The target was HyCI, the hydrogenase 3 maturation endopeptidase from Candidatus Hadarchaeia, or possibly one domain of it. Its binding site had two parts: a largely nonpolar helical face with an adjoining loop, and the exposed edge of a β-strand.

Target sequence: MSGETLLEELSSFLEKATRVVVVGVGSDLRGDDAVGVEMVRRLRGRIRFPNVLMIEGGAAPENFTSQIRRFKPSHIVILDAIDFQARPGDVILADPEAIAGRSFSTHTVPLSLLAGYLKEQTGARIILLGIQPGEIGPGSRMGEAVKASMEKVLEILTEKLSLISK

Starting sequence of the 84-residue minibinder: SRHLRLLARVFIRLVRRLRKFLTPAELERFVRRGREARSLDEVTAAASDLFVVVQAGLRRRNAAGFDDSADNAPDSKVIRLDED

The binder's first helix lay along target residues Ser112 to Gln121, and its third helix met the stretch from Ser103 to Val109. In the binder's tail, a short strand paired with the backbone of target Val91 and Leu93. All structures described here, and all gains, losses and ties, were computed rather than measured.

For the first candidate, L81T/D84W, the takeaway was that predicted binding held steady. Binder Leu81 had nestled among target Leu6, Val91, Ser149 and Lys152, whereas threonine hydrogen-bonded to target Asp90. Trp84 filled the vacated patch, possibly compensating, while salt bridges to target Lys152 and Arg87 disappeared. The starting design was retained.

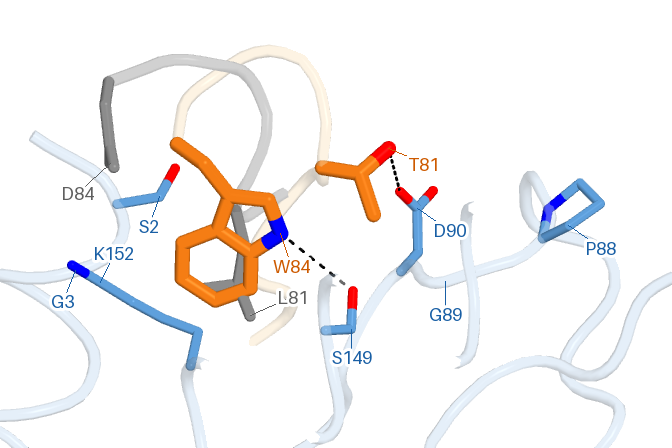
L81T/D84W near target Asp90, Ser149 and Lys152, with old side chains in gray, new ones in orange and target residues in blue. Here and below, any dashes link polar atoms that lie close in one sampled model; a bond that most other predictions lack is treated as absent in the text.

Within the binder, the R9E/L81A change sharply decreased predicted affinity and was rejected. Binder Arg9 had formed a salt bridge with target Glu120, which a like-charged glutamate could not do. Ala81 also left the patch around target Val91, and this time nothing took its place. Either substitution, or both, could have caused the drop.

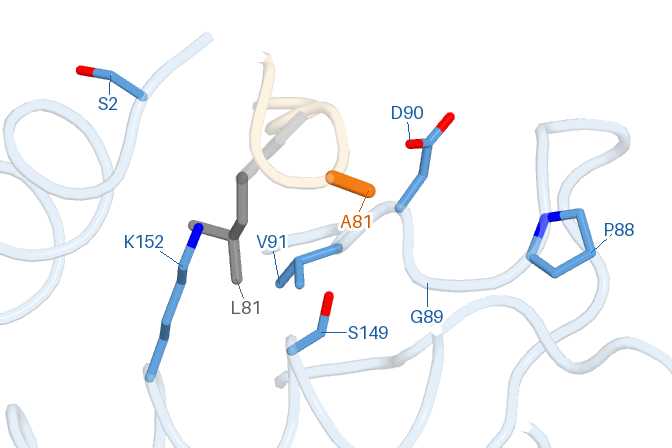
L81A beside target Gly89, Asp90 and Val91.

The modelled interface after L6W/E83N was far less stable, so the pair was dropped. Binder Leu6 had rested against target Tyr117 and Glu120, and binder Glu83 had paired with target Arg87. This candidate could not be placed reliably on the target, leaving no new contacts to explain the loss.

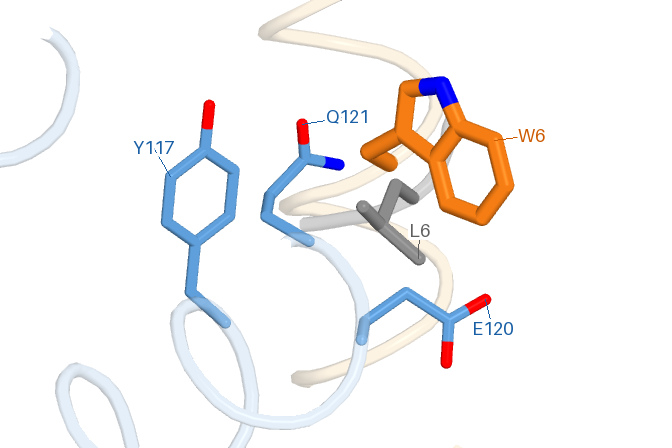
L6W with target Tyr117, Glu120 and Gln121.

R17Q, compared with the best design so far, was predicted to reduce affinity greatly and was discarded. Binder Arg17 had lain against target Glu97 and hydrogen-bonded to its backbone. Glutamine made no lasting contact, perhaps because it was too small to span the gap.

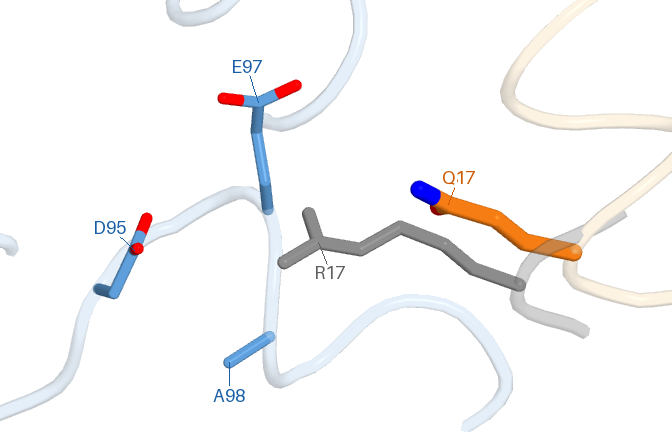
R17Q near target Asp95, Glu97 and Ala98.

The takeaway for L40M was that predicted binding improved. Leu40, in the binder's third helix, had made no consistent contact, but methionine reached target Tyr117. Its longer, flexible side chain and polarizable sulfur probably suited the aromatic ring. Although binder Asp84 lost its salt bridge to target Lys152, this candidate became the best design so far.

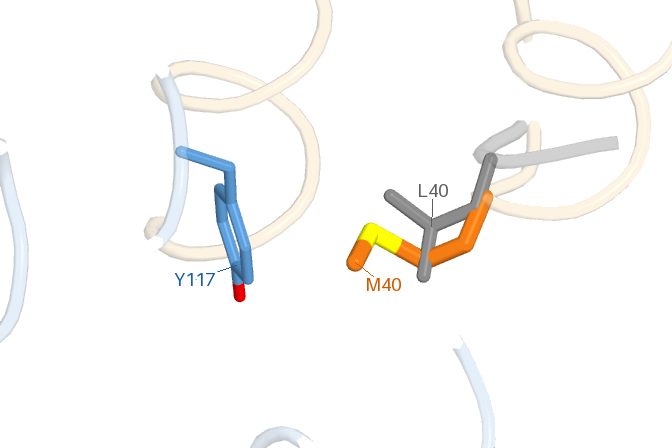
L40M beside target Tyr117.

Made on that background, L6K strongly decreased the binder's computed affinity and was not kept. Leucine had fitted against target Tyr117, Glu120 and Gln121, which lysine only grazed. Salt bridges elsewhere came and went, but the likelier cause was the exchange of snug nonpolar contact for a charged group that prefers water.

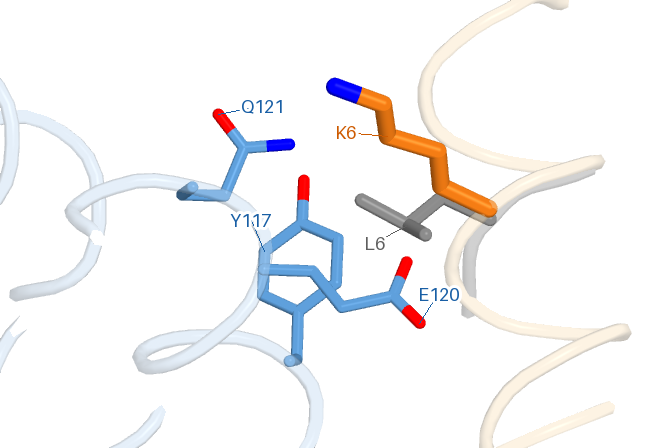
L6K facing target Tyr117, Glu120 and Gln121.

After T44W, the predicted interface was plausibly more stable. Thr44, in the binder's third helix, had only brushed target Leu113, whereas tryptophan spread across target Glu62, Pro110, Leu113 and Leu114. The broad indole ring apparently covered nonpolar surface beyond a small residue's reach. T44W was carried forward with L40M.

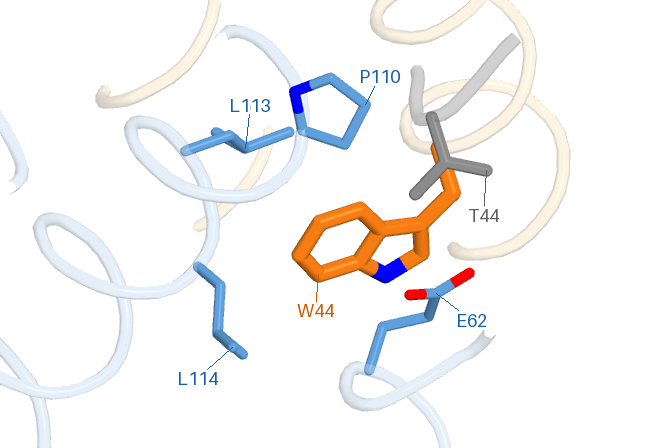
T44W among target Glu62, Pro110, Leu113 and Leu114.

F51N/D71A was predicted to enhance affinity over the best design so far. Phe51 in the binder's third helix had leaned on target Ser105, Thr106 and Val109. Asparagine instead hydrogen-bonded to the backbone of target Thr106, Thr108 and Val109 and to the Thr108 side chain. An amide both donates and accepts hydrogen bonds, so it suits exposed backbone.

In the binder's loop, Ala71 lightly touched target Phe84 and Ile92, where aspartate had had no regular partner. Asn51 seemed the likelier contributor, but neither substitution was tested alone. Both were kept.

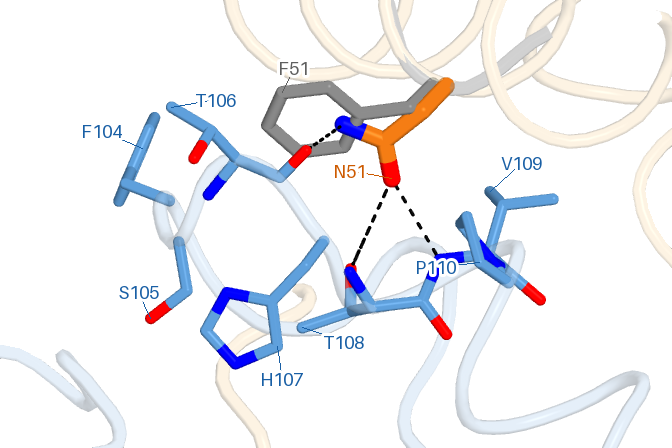
F51N along the target segment from Phe104 to Pro110.

For R17Y/D82N, predicted binding held steady, and neither substitution was adopted. Tyr17 exchanged the hydrogen bond to target Glu97 for contact with target Ala98. Asn82 left target Arg87 and the like-charged Asp90 to hydrogen-bond with target Ala145 and Ser149. Unlike glutamine, tyrosine may have preserved enough contact at position 17, though D82N could have masked a cost.

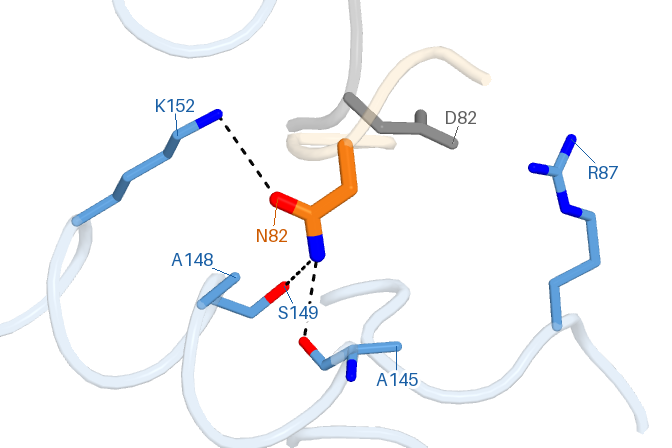
D82N with target Arg87, Ala145 and Ser149.

Within the binder's loop, A73G did not appreciably alter expected affinity. Alanine had rested on target Arg102, which glycine scarcely reached, suggesting that the methyl group contributed little. Alanine stayed.

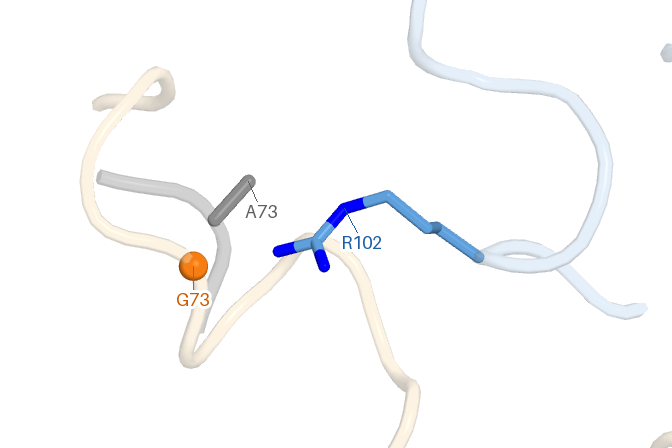
A73G next to target Arg102.

The modelled interface after L58E was plausibly as stable as before. Binder Leu58 had contacted target Gly101 and Phe104, and glutamate kept only Gly101. The contact with the aromatic ring thus appeared dispensable, but with nothing gained, leucine remained.

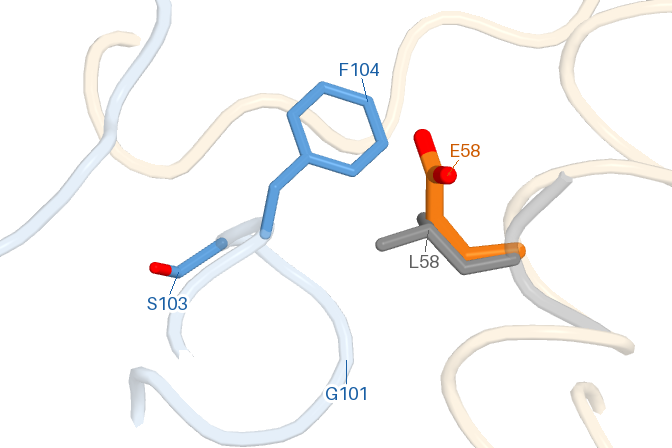
L58E near target Gly101, Ser103 and Phe104.

L50V, compared with the best design so far, was predicted to preserve affinity. Both side chains met target Val109, so a smaller hydrophobic residue seemed sufficient at this point on the third helix. The substitution was not carried forward.

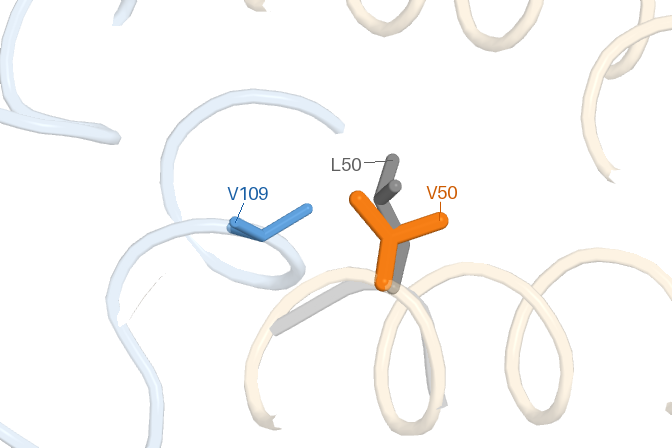
L50V beside target Val109.

The takeaway for D84R was little change in predicted binding. By this stage the binder's terminal aspartate only skimmed target Met1 and Ser2, and arginine found no stable partner. Reversing the charge probably mattered little at so loosely held a position, and Asp84 was retained.

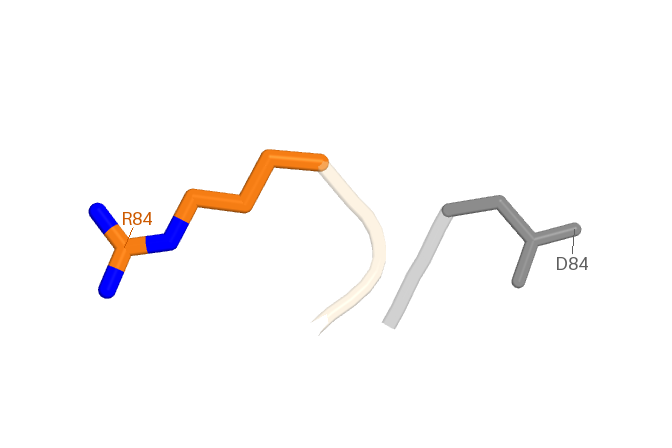
D84R, with the old binder laid onto the new pose and no target residue near enough to draw.

In the binder's third helix, Q55E left computed affinity about the same. Glutamine had hydrogen-bonded to the backbone of target Phe104 and Ser105, whereas glutamate, which lacks the amide donor, made only glancing contact. The contacts did not explain why this loss was tolerated. Gln55 stayed.

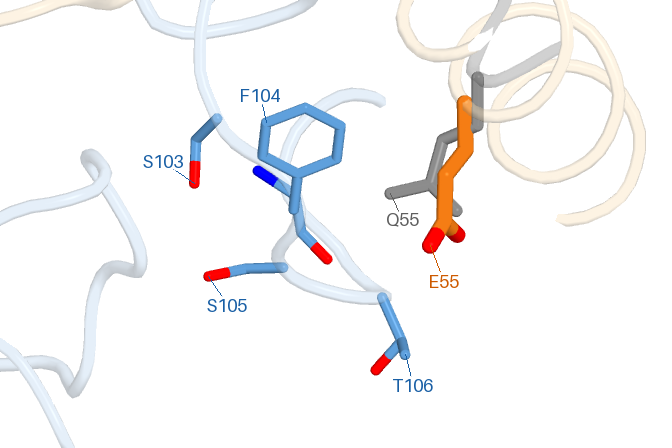
Q55E along the target loop from Ser103 to Thr106.

After D84L, the interface was predicted to be about as stable as before. Unlike the loosely held aspartate, Leu84 settled among target Leu6, Val91, Ser149 and Lys152, but binder Leu81 withdrew from most of that patch. One leucine had apparently just replaced another, and the substitution was set aside.

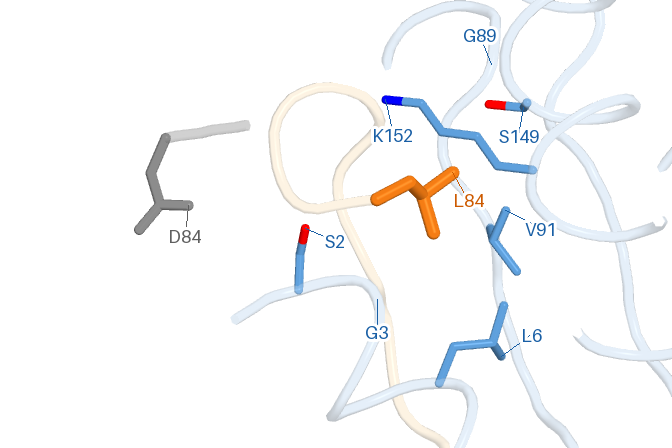
D84L near target Leu6, Val91, Ser149 and Lys152, with the old binder laid onto the new pose.

K77R was expected to preserve the affinity of the best design so far. In the binder's strand, arginine kept both the salt bridge to target Glu9 and the backbone pairing with target Leu93. Either positive side chain seemed to serve, so lysine remained.

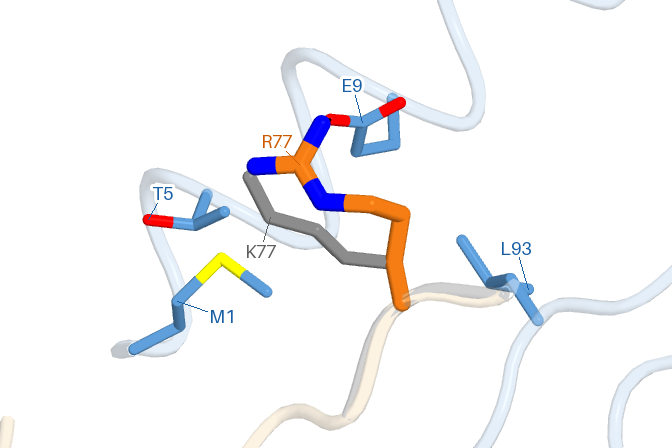
K77R with target Thr5, Glu9 and Leu93.

With F11I, predicted binding held steady. Isoleucine contacted target Leu113 from the first helix as phenylalanine had, although binder Trp44 lost touch with target Pro110. An aromatic ring appeared unnecessary at position 11, but the candidate offered no advantage and was not kept.

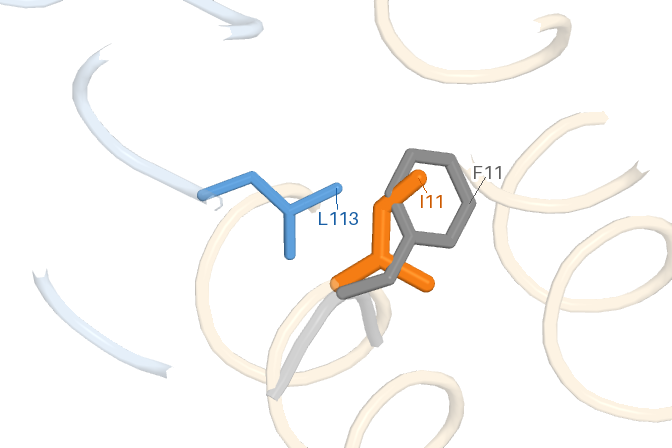
F11I beside target Leu113.

Within the binder, S48V made no clear difference to modelled affinity. Serine and valine each only brushed target Pro110, presumably too lightly for the added hydrophobicity to count. Ser48 was retained.

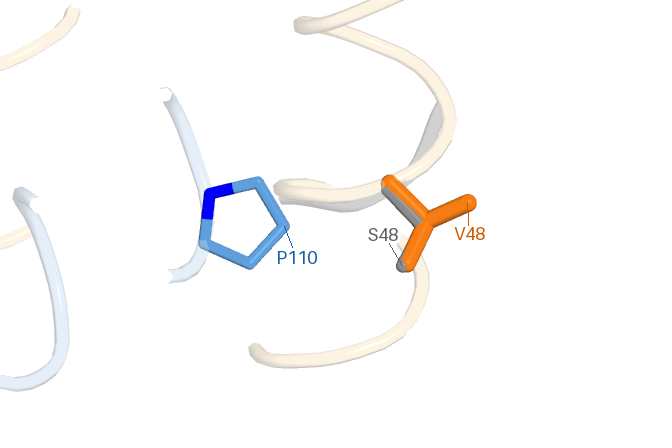
S48V near target Pro110.

The best design overall carried L40M/T44W/F51N/D71A. It was predicted to bind far better than the start, and its interface was modelled with confidence.

Final sequence: SRHLRLLARVFIRLVRRLRKFLTPAELERFVRRGREARSMDEVWAAASDLNVVVQAGLRRRNAAGFDDSAANAPDSKVIRLDED

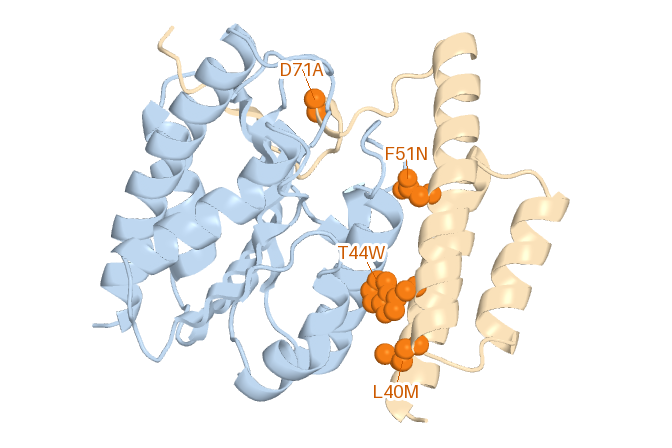
The whole final complex, with the target in pale blue, the binder in pale orange and side chains that differ from the start as orange spheres.

Taken together, the predictions favored a binder that covered the target's helical face with nonpolar side chains. Leucine at binder position 6 and methionine at 40 met target Tyr117, tryptophan at 44 covered the surface around target Leu113, and binder Leu7, Val10 and Leu14 completed the patch. The target backbone from Thr106 to Val109 appeared to prefer a hydrogen-bonding partner, asparagine at binder position 51, although that evidence came only together with Ala71. Binder position 17 seemed to need a side chain large enough to reach target Glu97 or Ala98.

In the tail, the favored design paired the backbones of Lys77 and Ile79 with the target's strand and offered target Glu9 a positive charge. It also filled the patch around target Val91 with a hydrophobic residue, which could apparently come from binder position 81 or 84. The predictions argued against lysine at binder position 6, glutamine at 17, and the pairs L6W/E83N and R9E/L81A, whereas the substitutions tried at 11, 48, 50, 55, 58, 73, 77 and 84 made little difference.